A surface that mixes acidic side chains, greasy patches and exposed backbone poses a chemical problem: a binder has to accommodate charge, shape and hydrogen bonding all at once. The target here, a DUF736 family protein, offers such a surface, and the binder is a nanobody with three binding loops, CDR1 to CDR3. Every structure and binding outcome below comes from computation, and none has been measured.

Target sequence: MATTIATLTQKTDGILEGVFATIRVNAPIAIIPNASKSSEEAPDYRVIHRKTGFEIGAGWNRIARQTGEEYLSVKLEAPEIGVIFGNLAPAPGGDPSKKVILWNNPD

Starting nanobody: EVQLVESGGGLVQAGESLRLSCAASGSLLNVDSAGWYRQPPGKQREGVAAIMLFNRTKYAESVKGRFAISKANAKNTVYLQMNSLRPEDTAVYYCKVRDGTAVYWGQGTQVTVSS

Folding the sequences together gives this model.
Amino acid sequence: MATTIATLTQKTDGILEGVFATIRVNAPIAIIPNASKSSEEAPDYRVIHRKTGFEIGAGWNRIARQTGEEYLSVKLEAPEIGVIFGNLAPAPGGDPSKKVILWNNPD
Amino acid sequence: EVQLVESGGGLVQAGESLRLSCAASGSLLNVDSAGWYRQPPGKQREGVAAIMLFNRTKYAESVKGRFAISKANAKNTVYLQMNSLRPEDTAVYYCKVRDGTAVYWGQGTQVTVSS
Repeated sequence: MATTIATLTQKTDGILEGVFATIRVNAPIAIIPNASKSSEEAPDYRVIHRKTGFEIGAGWNRIARQTGEEYLSVKLEAPEIGVIFGNLAPAPGGDPSKKVILWNNPD
Repeated sequence: EVQLVESGGGLVQAGESLRLSCAASGSLLNVDSAGWYRQPPGKQREGVAAIMLFNRTKYAESVKGRFAISKANAKNTVYLQMNSLRPEDTAVYYCKVRDGTAVYWGQGTQVTVSS
């Protein structure tokens, strides 16, 4: 069962805004393009704490080698949360502008 | 619901170029991904190129440097420019769009590259 750790809405300019929420942390966040991407390995997008501008994560557009399916990986990292991996995915309910980050438990 | 119609396929000689078009019946602005897949004769469908979140492009290794994907949002069209074509590029090429949980496929257009 996948655990939702963020809910977001994609704005008309393509920027995602929403809330990262766990038991201990509730933070307003945005996902924005990485304007300084200079290599294939560099992140495609950044995760920003909206009130402070502090970067709390990064993400990559990926293609699964075995299936060719697109997926969106996310790494979140901050003193309050440690390191959390997840995937950016459509939210339930059929609204294409609504997204979630699903926790990718390493085990 | 979005319908996708591919065009621009045909028979060409190795080394030549083709440009495929995928016309969408709806907006392609802010879709999760738009891309091209191909099915070579007797093989499974494989990914070729995609435009993903924030208009970032990804390519299969076999086509990097030869193929270029683009999206014209004002025309609701995705393009695949295929340069320096090789016989192994012979396949039916399909357009795919993902918008939320919805996935749309085109009907395919045949590309045949003779040596």

Residues are numbered sequentially along each chain, without an antibody numbering scheme. They belong to the nanobody unless marked as the target's. Each candidate is made from, and compared with, the best design so far.

Suppose the starting design acquires D99Y. Which way does binding move?

Prediction: Upward, most likely. In CDR3, D99 rests against target P96. Tyrosine only grazes that proline, while framework Y37 gains contact with target G68. An uncharged residue may suit this nonpolar neighbor, though the contacts offer no clear explanation. D99Y is carried forward.

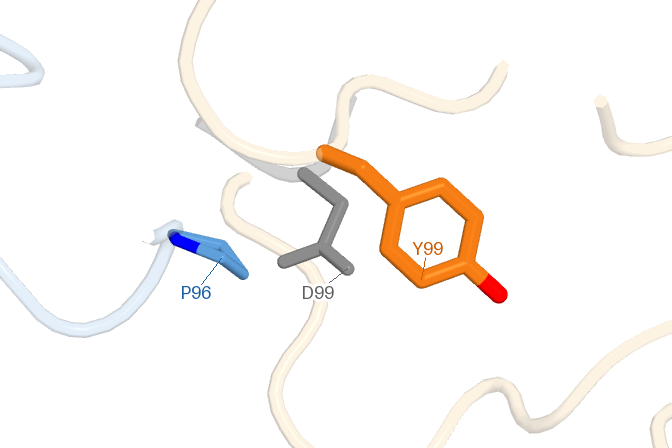
D99Y beside target P96, with the old side chain in gray, the new one in orange and target residues in blue. The close-ups each come from a single predicted structure, whose polar contacts are dashed; a bond that most other predictions lack is treated as absent in the text.

After N55D+T101S, does the binder attach better than before?

Prediction: Yes, it attaches better. Position 55 in CDR2 makes no lasting contact with either side chain, and position 101 in CDR3 only brushes target P90. Elsewhere, N30 gains contact with target Q10 and hydrogen bonds to the backbone of target K11 and T12. Neither substitution can be credited alone, and both are kept.

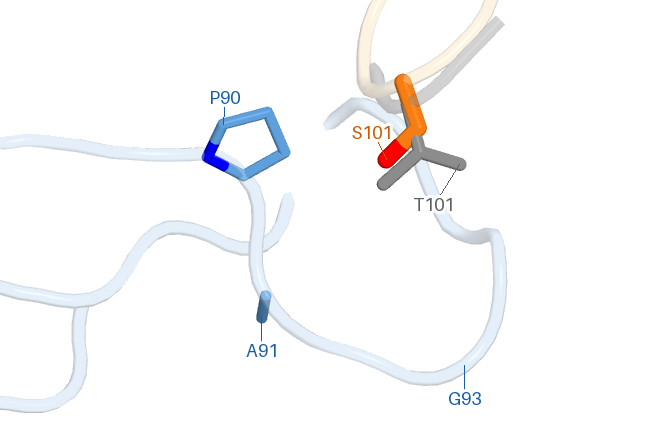
T101S near target P90, A91 and G93.

What happens to binding with N30T+S33G?

Prediction: It gets much weaker. In CDR1, T30 gives up asparagine's backbone hydrogen bonds and lies against target P96 instead. Glycine at 33 lacks the hydroxyl with which serine bonds to target E70. Either loss could matter, and the pair is dropped.

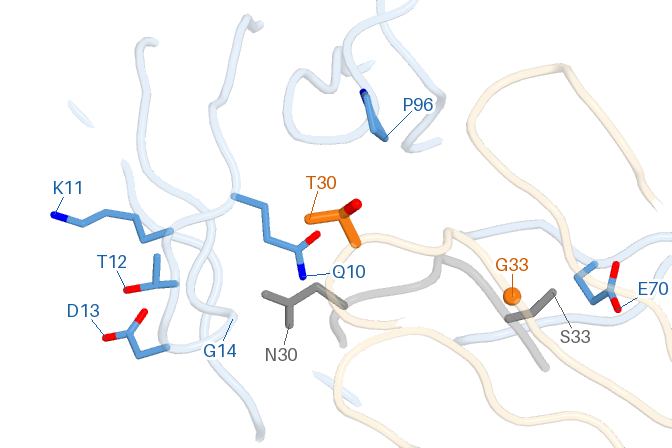
N30T+S33G with target Q10, K11, T12, E70 and P96.

If the best design so far acquires K96Y, where does binding go?

Prediction: Sharply downward. K96 in CDR3 forms salt bridges with target E69 and E70. Tyrosine still hydrogen bonds to that E70, but a neutral ring probably cannot replace a positive charge beside acidic residues. New salt bridges from R56 and K58 to target D44 do not compensate, so lysine stays.

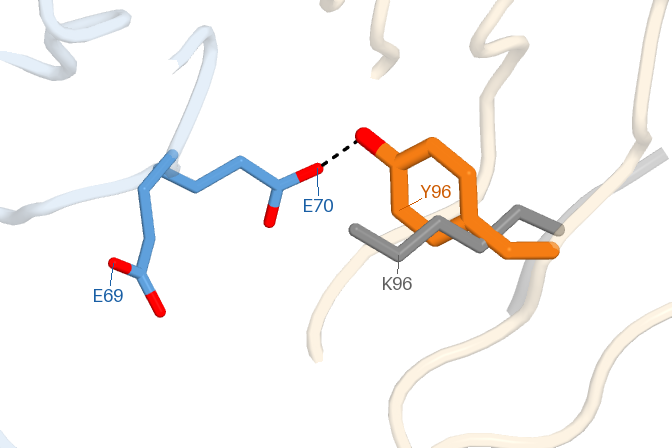
K96Y beside target E69 and E70.

Does S33T help the binder attach?

Prediction: No, it attaches far less well. Threonine keeps serine's hydrogen bond and packing with target E70, but N30 loses its hold on target Q10, K11 and T12. The extra methyl group may displace CDR1, although the local contacts do not show why the cost is so large. Serine stays.

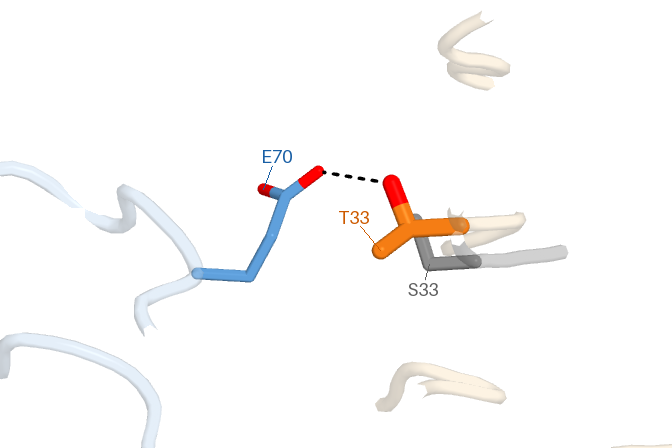
S33T beside target E70.

What does L29P do to binding?

Prediction: It weakens it greatly. L29 in CDR1 only skims target T12, and proline makes no lasting contact. Neighboring N30 again loses its contacts. Proline restricts the backbone and lacks an amide hydrogen, so it may distort the loop. Leucine is retained.

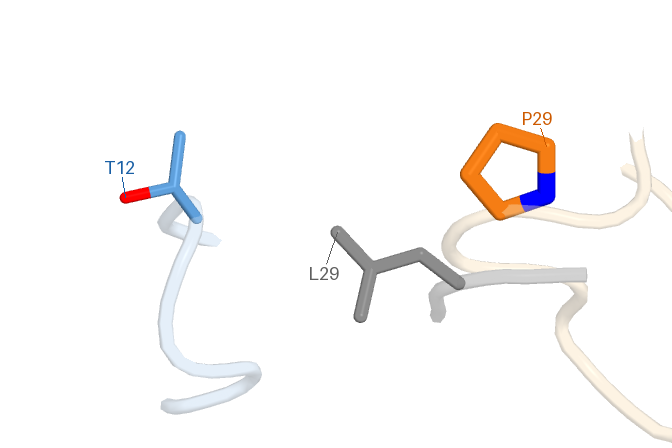
L29P near target T12.

With Y99F, which direction does binding take?

Prediction: Steeply downward. Both rings lie against target P96 in this comparison. Farther away the contacts shift, with L53 trading its backbone hydrogen bond to target N61 for one to target Y45. Only a hydroxyl is removed, and the contacts at 99 do not explain the drop. Tyrosine stays.

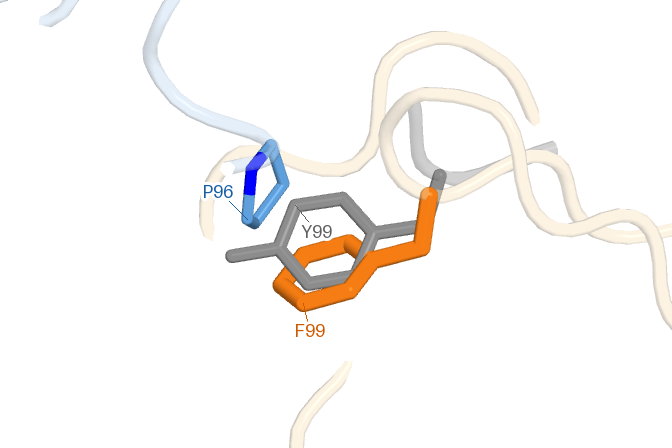
Y99F beside target P96.

Is attachment any better after N30W+F54Q?

Prediction: No, it is far worse, and the complex cannot be modelled with confidence. Beforehand, N30 bonds to the target backbone, while F54 in CDR2 covers target I15, I31, I32, P33 and Y45. Polar glutamine seems ill suited to that greasy patch, but bulky tryptophan could also be responsible. Neither is kept.

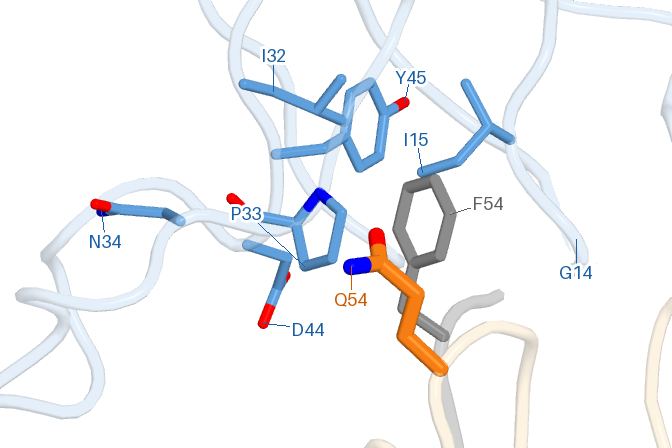
F54Q laid onto the earlier design's pose, with target G14, I15, I32, P33 and Y45.

What happens to binding if we go with K58A?

Prediction: It improves. K58 in CDR2 touches target N61 and hydrogen bonds to its backbone, whereas alanine nestles against target N61, R62 and I63. Framework G47 gains a backbone hydrogen bond with target G68, A50 meets target E70, and M52 reaches target Y71. The small side chain probably lets this face sit closer. N30 loses its contacts here too, so their loss alone need not be costly. K58A is carried forward.

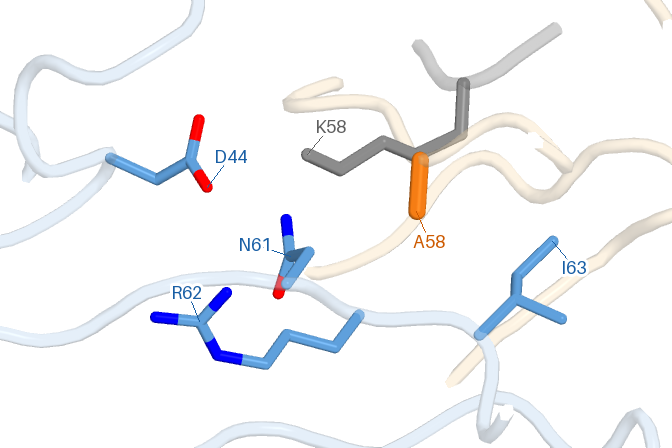
K58A with target D44, N61, R62 and I63.

Suppose the best design so far acquires A58E. How does binding move?

Prediction: Far downward. Glutamate loses alanine's contact with target R62 and brings a negative charge close to target D44. The G47 hydrogen bond and A50 contact disappear. Repulsion and added bulk are both plausible causes, and alanine stays.

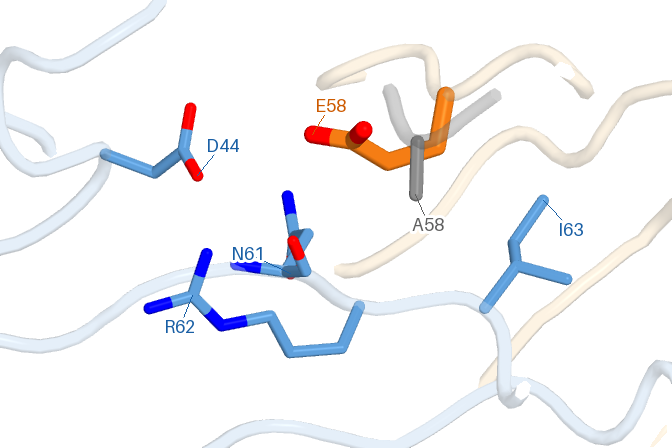
A58E with target D44, N61, R62 and I63.

Does the binder attach better with A58Y?

Prediction: No, much less well. Of alanine's partners, tyrosine keeps only target I63, and the contacts gained by G47, A50 and M52 vanish. Lysine, glutamate and tyrosine differ in charge yet all trail alanine, which points to size. Alanine is retained.

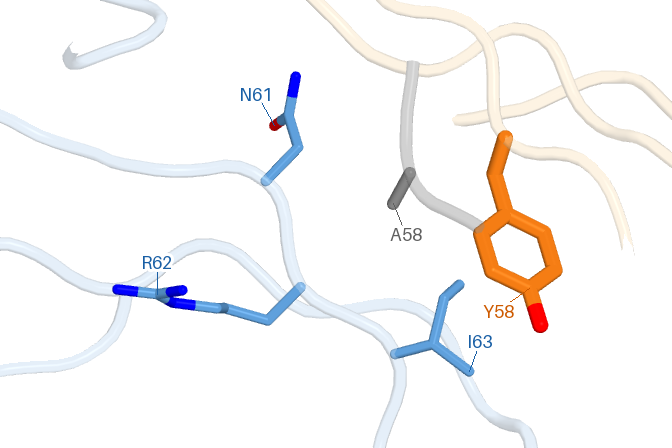
A58Y with target N61, R62 and I63.

What becomes of binding with F54K?

Prediction: It gets much weaker. F54 lies across target G14, I15 and P33. Lysine adds a hydrogen bond to the backbone of target D13 but abandons target I15. A flexible, charged chain is probably a poor cover for this nonpolar patch, so phenylalanine stays.

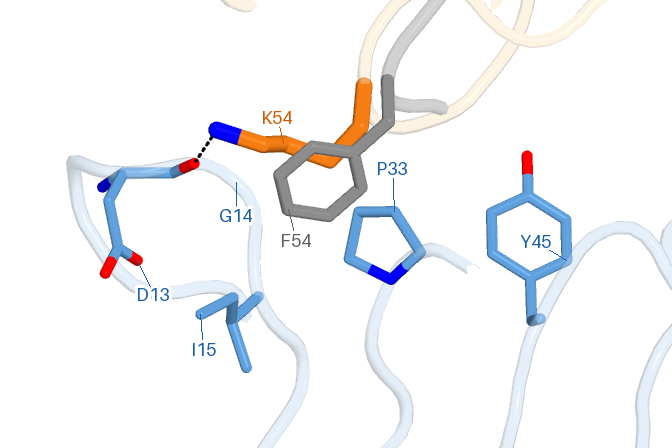
F54K with target D13, G14, I15 and P33.

If R56Y is introduced, which way does binding go?

Prediction: Downward, most likely. R56 in CDR2 hydrogen bonds to the backbone of target N34 and D44, and its own backbone bonds to target N61. Tyrosine packs against target P33, D44 and Y45 but keeps only the bond to target N34. Losing a positive charge near an aspartate may contribute. Arginine stays.

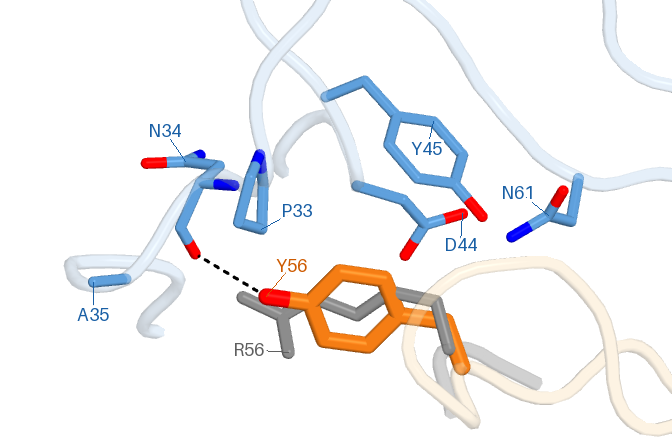
R56Y with target P33, N34, D44, Y45 and N61.

Does R56M make the binder attach better?

Prediction: No, it attaches less well. Methionine lies against target P33, D44 and Y45 with none of arginine's hydrogen bonds. A long, flexible side chain is apparently not enough without charge or polar groups, and the substitution is dropped.

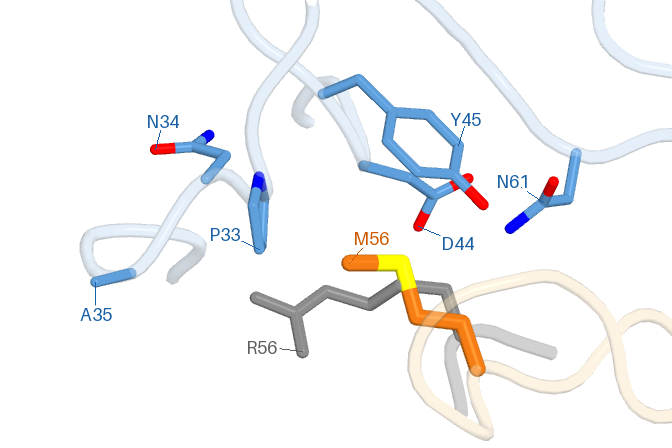
R56M with target P33, N34, D44, Y45 and N61.

What happens to binding with Y59L+S101G?

Prediction: It gets weaker. Position 59 in CDR2 only grazes target I63, and position 101 target P90, both before and after. R56 loses its hydrogen bond to the backbone of target D44, hinting at an indirect effect that cannot be assigned to either substitution. Neither is kept.

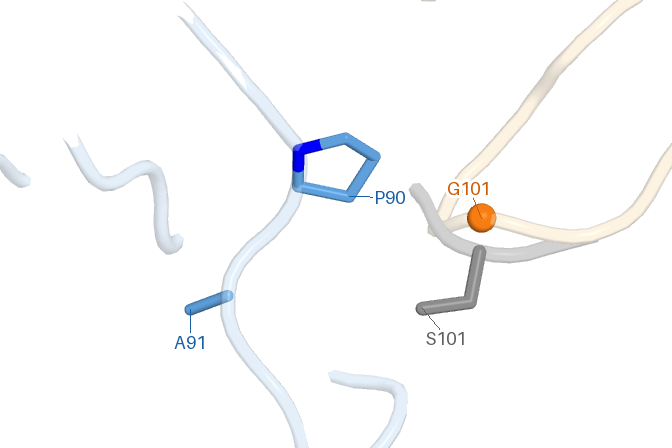
S101G near target P90 and A91.

Suppose the best design so far acquires L53V+T57Q. Where does binding go?

Prediction: Sharply downward. In CDR2, valine keeps leucine's packing and backbone hydrogen bond with target Y45 but no longer reaches target L16. Position 57 stays at the fringe of target D44 and N61. Lost hydrophobic reach is a plausible cause, though the pairing leaves it unproven. Both are dropped.

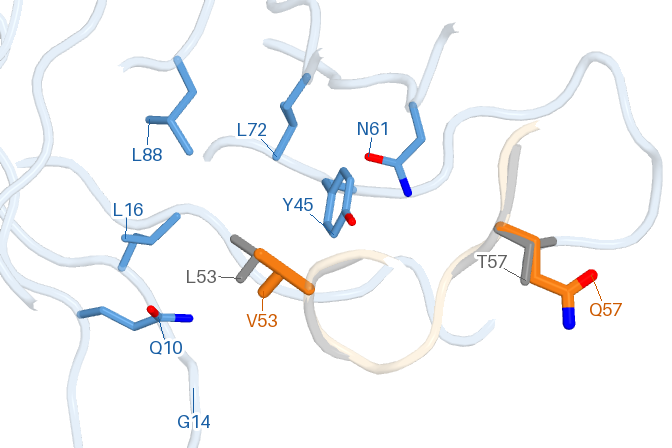
L53V+T57Q with target L16, Y45, N61 and L72.

After T57P+Y99V, does the binder attach better?

Prediction: No, about as before. Proline skims target D44 and N61 as threonine does, and valine takes over tyrosine's contact with target P96. An aromatic ring at 99 thus seems dispensable, at least alongside T57P. The best design so far is unchanged.

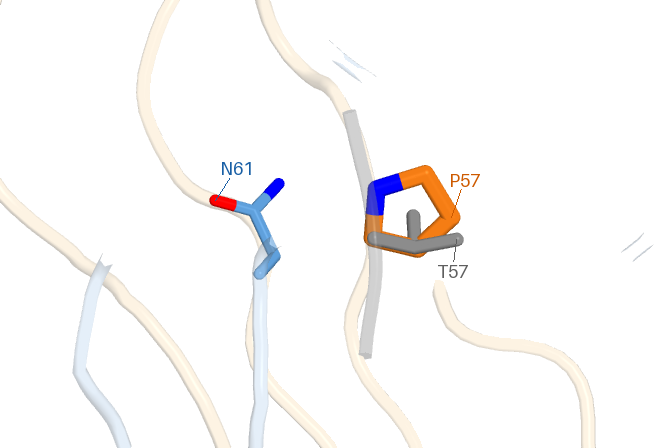
T57P near target N61.

What does R56K do to binding?

Prediction: Very little; it is roughly unchanged. Lysine makes the same contacts as tyrosine did, packing against target P33, D44 and Y45 and bonding to the backbone of target N34. That it holds level where tyrosine and methionine fall suggests that positive charge matters here. With no gain, arginine stays.

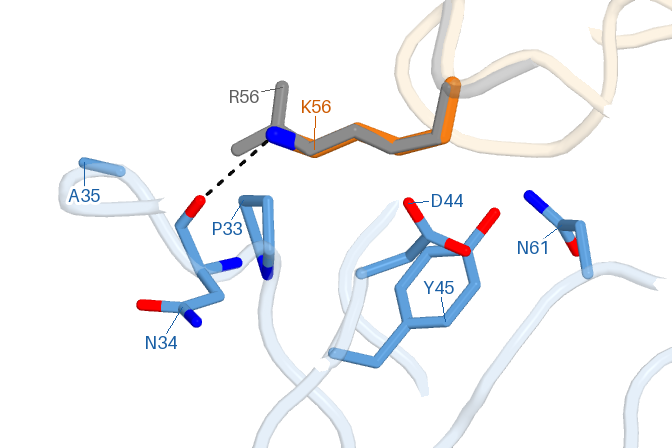
R56K with target P33, N34, D44, Y45 and N61.

The best design overall carries N55D+K58A+D99Y+T101S. It is predicted to bind far better than the starting nanobody, and its interface is modelled with confidence.

Final nanobody: EVQLVESGGGLVQAGESLRLSCAASGSLLNVDSAGWYRQPPGKQREGVAAIMLFDRTAYAESVKGRFAISKANAKNTVYLQMNSLRPEDTAVYYCKVRYGSAVYWGQGTQVTVSS

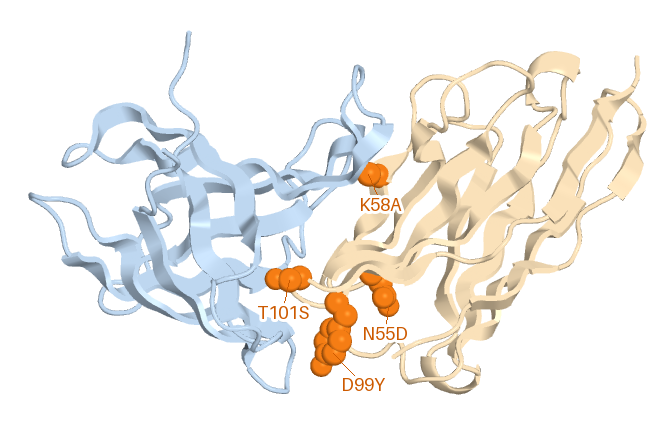
The whole final complex, with the target in pale blue, the binder in pale orange and the side chains that differ from the start as orange spheres.

For this target, the predictions favor a close-fitting CDR2 with hydrophobic residues on the greasy patch: phenylalanine at 54 against target G14, I15 and P33, and probably leucine at 53 to reach target L16. They favor arginine or lysine at 56 near target D44, and a small residue, alanine, at 58 against target N61, R62 and I63. Around target E70 they favor serine at 33 and a positive charge at 96, with Y37 and R98 also bonding there in the model. D32 pairs with target K99 and K64 with target E40, though neither was varied. At 99, beside target P96, tyrosine fares better than aspartate or phenylalanine, and valine is tolerated together with T57P.

The predictions disfavor bulk or negative charge at 58, neutral replacements at 56 or 96, lysine at 54, threonine at 33 and proline at 29.